The target is a Roadblock/LAMTOR2 domain-containing protein from a Chloroflexota bacterium: MIQRDRSQALDETLRRLGLVAEGVKTCVVLNDDGFPIAAYTASGSPERDDDPLNAAQVAAVAARLTGQAERTLGRLAQGDMGRLVLEGEHGTLLNCPAGDATLALVIEKGASMGHVMFAAQKAAAEIESILARG

The starting design is a 78-residue minibinder: SVDADVEPLFADLDPDRNDIIIRGKGSKVTVTLRLPDGSDLDRVFEGFLPAARRFFRAKEVRVIVINDGKTKTATIRR

In silico complex, binder last:
């Protein structure tokens, strides 16, 4: 019961994020080991010429970047990683901390980044709360 | 400028965390590390620069570290 409710709540949070944050194509929740535990893709047809990204590919990239950033900050004794943004010519990857988990988003070029980041911050807080239930 | 381009992305920052922004365009990468208040800008910049060099394979990597209105930059060319 509790495991089903938590998984359903994560899925609902990601769906809301995709609906309120125009331009979000894919979002993924990674646990503290870097494994994906929830995912959402906004379109029914994910294939575009210049957009590579199903949820597994997003999770793999997000986990790699998060791990390297955390290792680097740790070696520098600098403290916790906050947001990590990878802005390319065709879109943006955003990693947000959600407690010990990570919320990763793939965002289309031209999206309102301020609006997306605000929505992602709210979703990350919800994710942190959901995962603390357990 | 780079400062103008990244400022909106930092608008709602957690003051206790390190934010990282990576921008790629062609054969160039710009990596910006924004530090929380009270950080030692010089120490972090000196340590972050070689980490950025190892991680990014682009022909030109511009490294920017920002702390409380102060900025250090370097450019790595391959």
């Amino acid at each position: 019961m509790i495991q089903r409710d938590r998984s359903q709540a994560l899925d609902e949070t990601l769906r809301r994020l995709g609906l309120v944050a125009e331009g979000v194509k894919t979002c993924v929740v990674l646990n503290d080991d870097g494994f994906p535990i929830a995912a959402y893709t906004a379109s029914g047809s994910p294939e575009r010429d210049d957009d590579p990204l199903n949820a597994a590919q997003v999770a793999a990239v997000a986990a790699r970047l998060t791990g390297q950033a955390e290792r680097t900050l740790g070696r520098l004794a600098q403290g916790d990683m906050g947001r990590l943004v990878l802005e390319g010519e065709h879109g943006t990857l955003l990693n947000c901390p959600a407690g010990d988990a990570t919320l990763a988003l793939v965002i289309e070029k031209g999206a309102s980044m301020g609006h997306v980041m605000f929505a992602a911050q709210k979703a990350a807080a919800e994710i942190e709360s959901i995962l603390a239930r357990g | 400028s780079v400062d103008a381009d990244v400022e909106p992305l930092f608008a709602d920052l957690d003051p206790d965390r390190n934010d990282i922004i990576i921008r790629g365009k062609g054969s160039k990468v710009t990596v910006t590390l924004r530090l929380p208040d009270g950080s030692d800008l010089d120490r972090v910049f000196e340590g972050f620069l070689p980490a950025a060099r190892r991680f990014f394979r682009a022909k030109e990597v511009r490294v920017i570290v920002i702390n409380d209105g102060k900025t250090k930059t370097a450019t790595i060319r391959r």

The site comprises an exposed target strand around Val85, the loop leading into it, and nearby helices. The binder's first strand pairs with that strand, while its second helix lies against the target helix bearing Thr72 and Leu76. All structures and binding effects here are computed by a prediction model, not measured. Each mutant changes the incumbent, the best binder so far.

## Mutant 1

Problem: Asp12 and Leu13 graze target Arg83, while Leu35 and Val44 rest against target Gln78. What do D12N, L13W, L35P and V44G do together?

Solution: Predicted affinity is lower. Asn12 gains a backbone hydrogen bond to target Gln121, but packing around Gln78 fades, as does Asn18's bond to that side chain. Proline in a strand and glycine in a helix may also unsettle the fold.

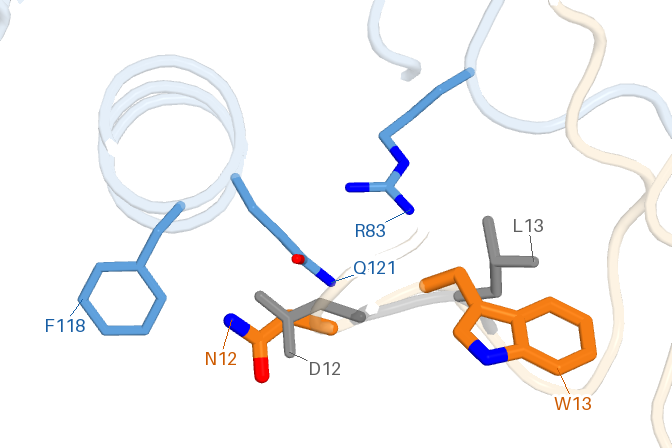
D12N and L13W near target Arg83, Phe118 and Gln121, with old side chains gray, new ones orange and target residues blue. Throughout, dashed lines are the polar contacts of just the one model drawn; the text follows the consensus of the predictions, so the two can differ.

## Mutant 2

Problem: Asn18 hydrogen-bonds to the target loop, Ile21 and Ile22 contact target Val85 and Leu86, and Leu35 meets target Gln78. How do N18Q, I21A, I22T and L35F fare?

Solution: They are strongly disfavored by the calculation, which finds no reliable pose. A longer amide may overshoot the loop while smaller strand residues give up hydrophobic contact.

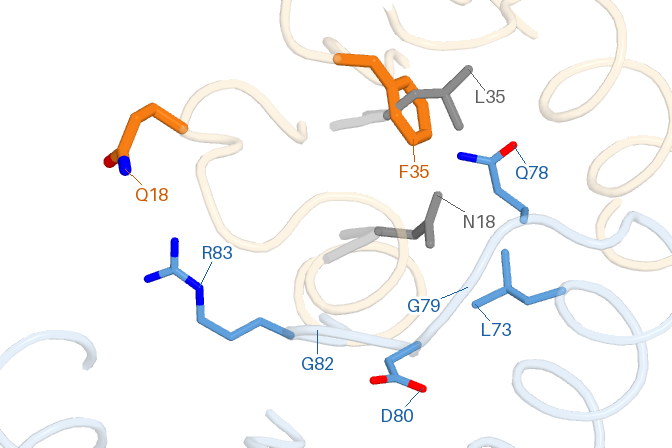
N18Q and L35F overlaid on the incumbent's pose, near target Leu73, Gln78 and Asp80.

## Mutant 3

Problem: Loop residue Asn18 hydrogen-bonds to target Gln78, Asp80 and Gly82. What does N18P do alone?

Solution: It is predicted to diminish binding sharply, leaving the pose uncertain. Proline lacks both the side-chain amide and the backbone NH, so it probably cannot sustain this network.

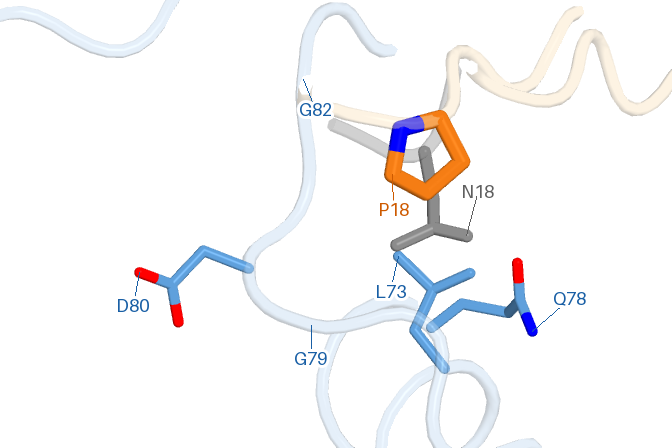
N18P beside target Leu73, Gln78, Asp80 and Gly82.

## Mutant 4

Problem: Arg23 forms a salt bridge with target Glu87, and helical Gly47 brushes target Leu76. What about R23K with G47N?

Solution: Predicted affinity is far lower, with no dependable pose. Lysine keeps the charge, so arginine's shape may matter, or Asn47 may crowd the helices.

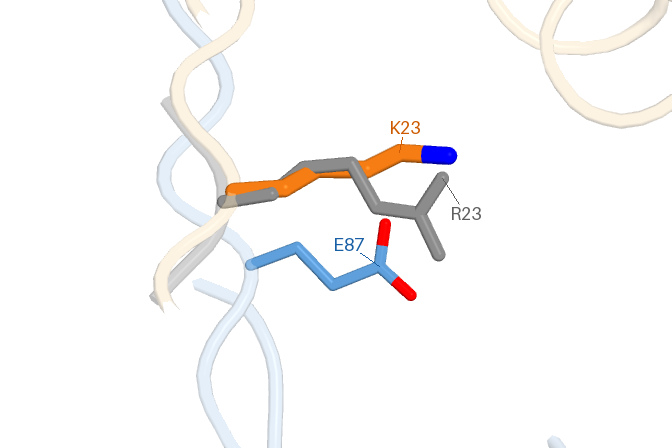
R23K beside target Glu87.

## Mutant 5

Problem: Strand residue Asp19 forms a salt bridge and hydrogen bond with target Arg83, while Leu33 skims target Leu73. What follows from D19A and L33Q?

Solution: The pair is expected to hurt. Ala19 scarcely reaches Arg83, and Asn18 and Ser39 lose their bonds to target Gln78, despite new contacts nearby. The missing charge pair plausibly contributes.

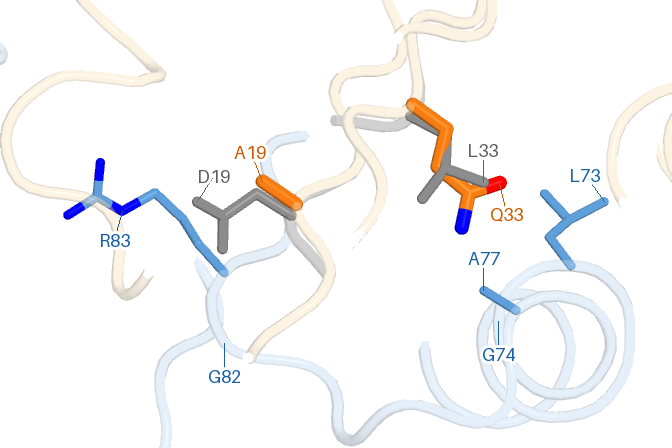
D19A and L33Q near target Leu73, Gly74 and Arg83.

## Mutant 6

Problem: Loop residue Ser39 hydrogen-bonds to target Gln78. How does S39A compare?

Solution: It is predicted to be deleterious. Alanine only grazes Gln78, suggesting that the hydroxyl earns its place.

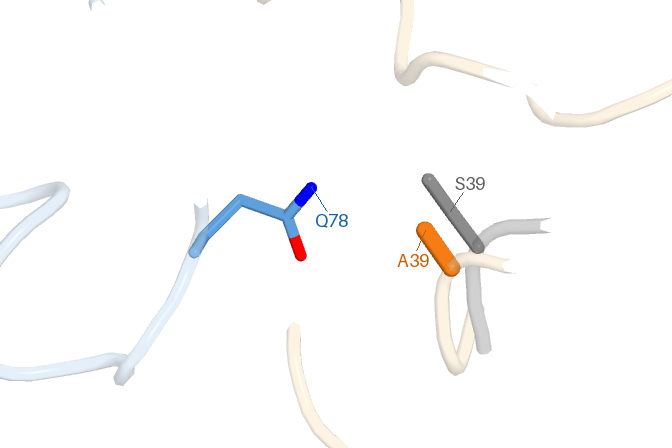
S39A beside target Gln78.

## Mutant 7

Problem: Gly24, late in the first strand, pairs its backbone with target Glu87. What does G24A do?

Solution: It is predicted to boost binding and becomes the incumbent. The pairing persists and Lys25 settles against target Glu89, though Arg17 loses a hydrogen bond to target Met81. Alanine, less flexible than glycine, may steady the strand.

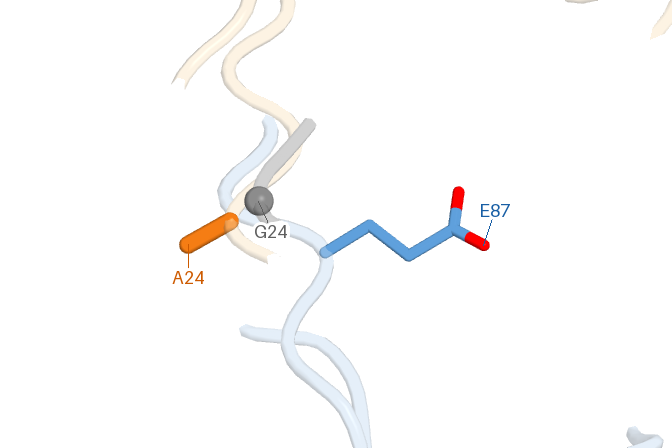
G24A beside target Glu87.

## Mutant 8

Problem: Asn18 grips the target loop, while Ile20 pairs with the target strand and contacts its Leu84. How do N18P and I20L fare?

Solution: They are expected to hurt badly. Leu20 preserves its predecessor's contacts, but Pro18 loses the bonds to target Gln78 and Asp80, making proline the likelier cause.

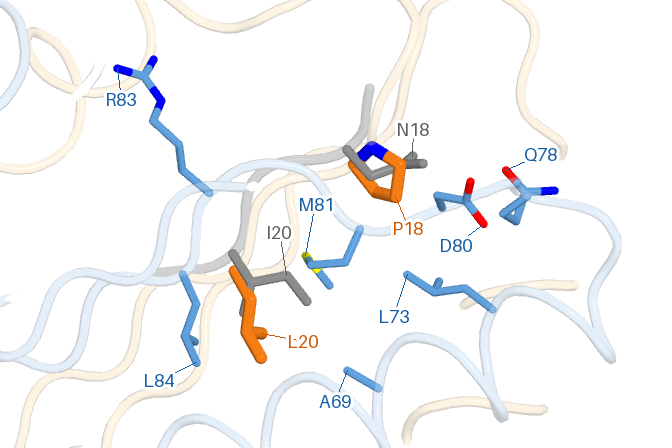
N18P and I20L near target Gln78, Asp80 and Leu84.

## Mutant 9

Problem: Pro8 and Pro15 make no lasting target contact, Asp19 bridges to target Arg83, and Arg43 hydrogen-bonds to target Leu76 and Gln78. What about P8A, P15G, D19G and R43A?

Solution: Predicted affinity is much lower, and the pose is unresolved. Removing polar anchors while loosening the backbone could explain it.

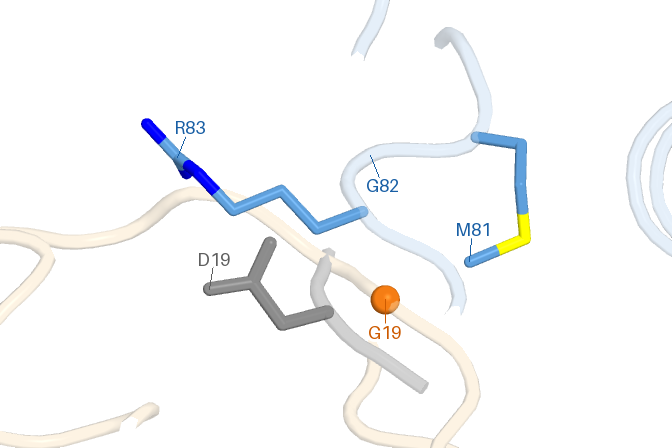
D19G near target Met81, Gly82 and Arg83.

## Mutant 10

Problem: Asp12 grazes target Arg83 and Gln121, Asn18 holds the target loop, Lys25 meets target Glu89, and Asn67 has no steady partner. What follows from D12G, N18P, K25R and N67V?

Solution: The calculation strongly disfavors them and offers no trustworthy pose. N18P did similarly alone, so this says little about its companions.

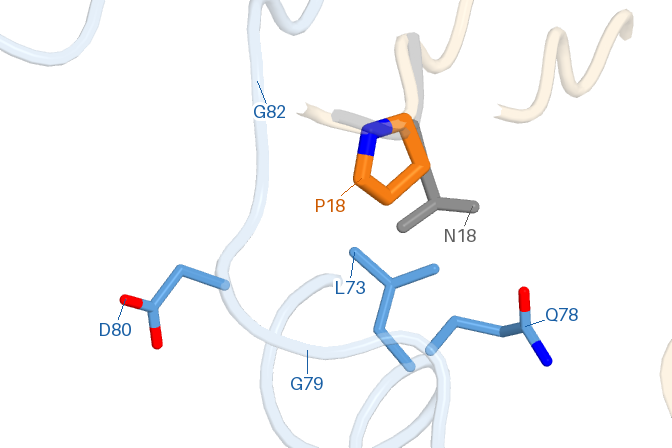
N18P near target Leu73, Gln78 and Asp80.

## Mutant 11

Problem: Ser39 offers its hydroxyl to target Gln78. What does S39L do?

Solution: It is predicted to be severely deleterious, with no settled pose. Like alanine, leucine cannot make that hydrogen bond, and its bulk may explain the larger penalty.

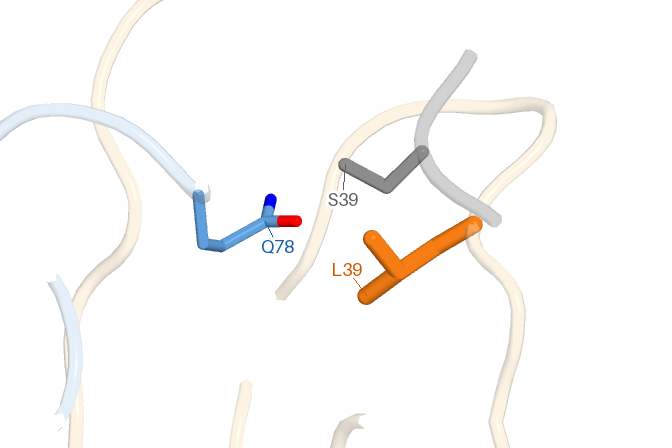
S39L overlaid on the incumbent's pose, beside target Gln78.

## Mutant 12

Problem: Arg17 lies against target Met81 and Pro97, Ile21 against target Val85, and Phe55 against target Arg64, Leu65 and Gln68. Gly47 brushes target Leu76. How do R17A, I21K, G47R and F55T fare?

Solution: Predicted affinity is far lower, without a credible pose. Lost packing and new charges near hydrophobic surfaces are both plausible causes.

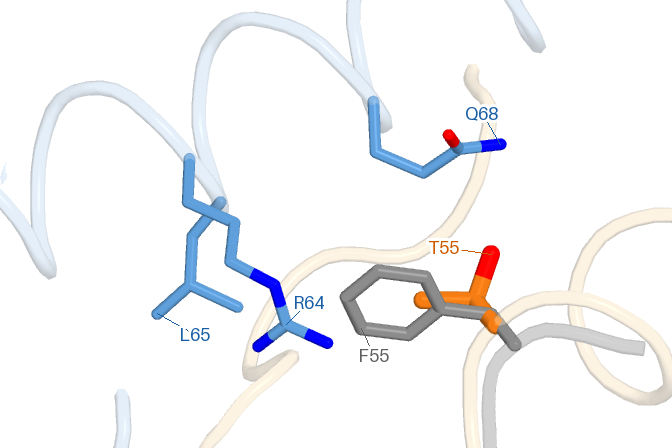
F55T overlaid on the incumbent's pose, near target Arg64, Leu65 and Gln68.

## Mutant 13

Problem: Phe10, in the first helix, skims target Arg83, and Ala24 pairs with target Glu87. What about F10Y with A24V?

Solution: The pair is predicted to be beneficial and is carried forward. Val24 keeps the pairing, Tyr10 has no steady target contact, and Lys25 eases off target Glu89. Contacts do not explain the gain, though valine's preference for strands might.

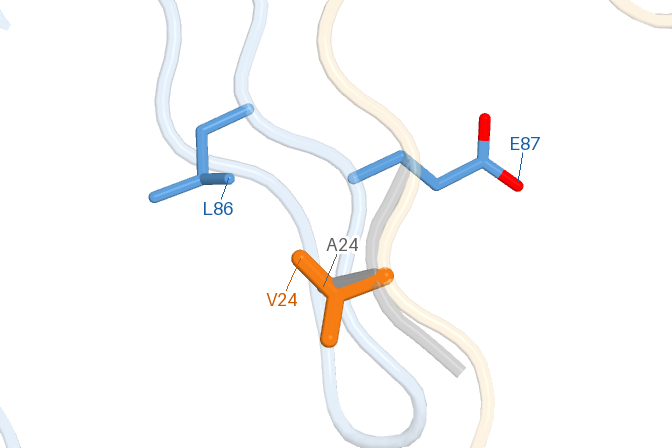
A24V beside target Leu86 and Glu87.

## Mutant 14

Problem: Asp19 engages target Arg83, Ile22 target Leu86, and Ser39 target Gln78, while Phe48 covers target Thr72 and Leu76. What do D19E, I22E, S39L and F48R do?

Solution: They are predicted to diminish binding greatly, and no firm pose emerges. S39L could suffice, but burying charges at 22 and 48 is probably costly too.

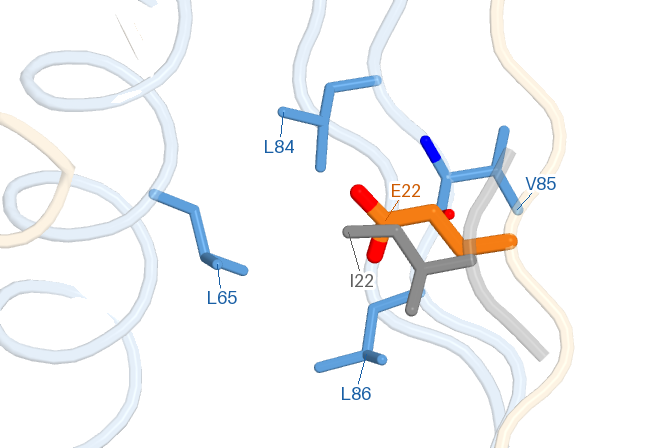
I22E overlaid on the incumbent's pose, near target Leu65, Leu84 and Leu86.

## Mutant 15

Problem: Ile21 contacts target Val85. Leu13, Lys25 and helical Ala51 lightly touch target Arg83, Glu89 and Thr72/Arg75, respectively. How do L13A, I21V, K25R and A51E fare?

Solution: They are favored by the calculation, giving a new incumbent. Val21 retains its contact, Glu51 reaches Thr72, and Arg17 regains its bond to target Met81, though Phe55 leaves target Leu65. Glu51 near Arg75 and Arg25 near Glu89 may improve charge matching, but neither forms a salt bridge and no mutation can be credited individually.

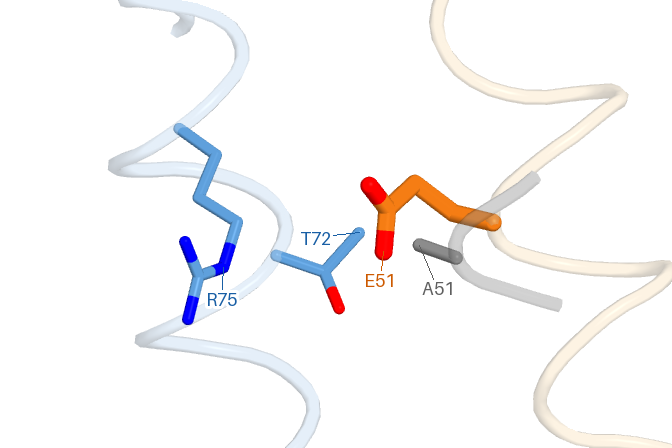
A51E beside target Thr72 and Arg75.

## Mutant 16

Problem: Ala11's backbone bonds to target Arg83, Arg23 bridges to target Glu87, and Phe48 and Phe55 lean on the target helix. What follows from A11E, R23N, F48K and F55T?

Solution: They are expected to hurt greatly, leaving the pose in doubt. Losing the salt bridge and aromatic packing together is a likely reason.

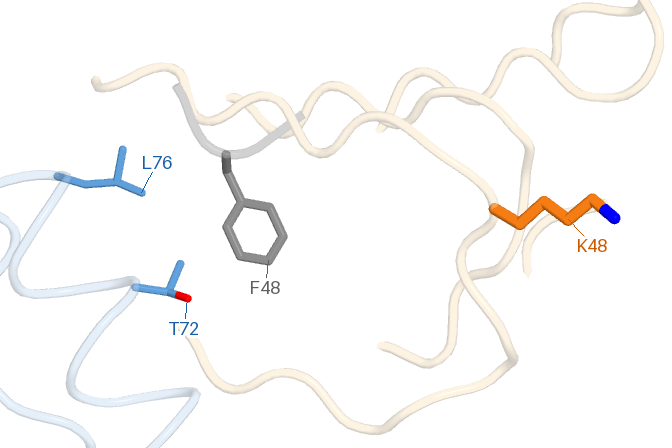
F48K overlaid on the incumbent's pose, near target Thr72 and Leu76.

## What the predictions favor

Mutant 15 is the overall best, with a confidently modelled interface and much higher predicted affinity than the start. It carries F10Y, L13A, I21V, G24V, K25R and A51E.

Its sequence is: SVDADVEPLYADADPDRNDIVIRVRGSKVTVTLRLPDGSDLDRVFEGFLPEARRFFRAKEVRVIVINDGKTKTATIRR

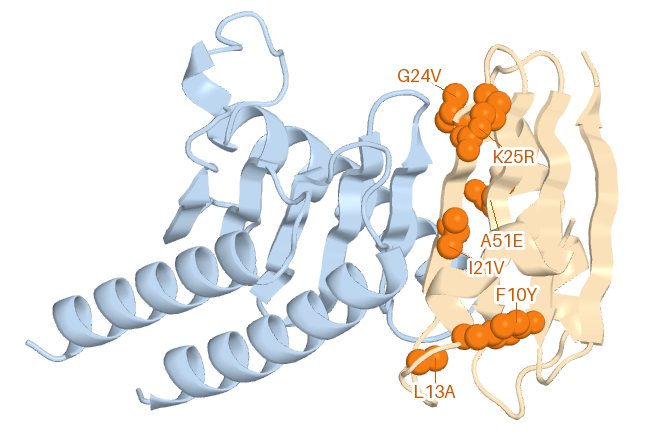
The final complex, with the target pale blue, the binder pale orange and changed side chains as orange spheres.

The predictions favor a binder strand paired with target Arg83 through Glu87, with hydrophobic side chains at binder positions 20 to 22 and alanine or valine rather than glycine at 24. At the target loop around Gln78, single mutations give the clearest support to the small, polar Asn18 and Ser39.

Evidence from combined mutations is less direct. It favors keeping Asp19 opposite target Arg83, Arg23 opposite target Glu87, Leu35, Arg43 and Val44 around target Gln78, and Phe48 and Phe55 against the target helix. The calculation disfavors proline at binder position 18 and nonpolar replacements at 39, and suggests avoiding charges at the hydrophobic positions 21, 22 and 48.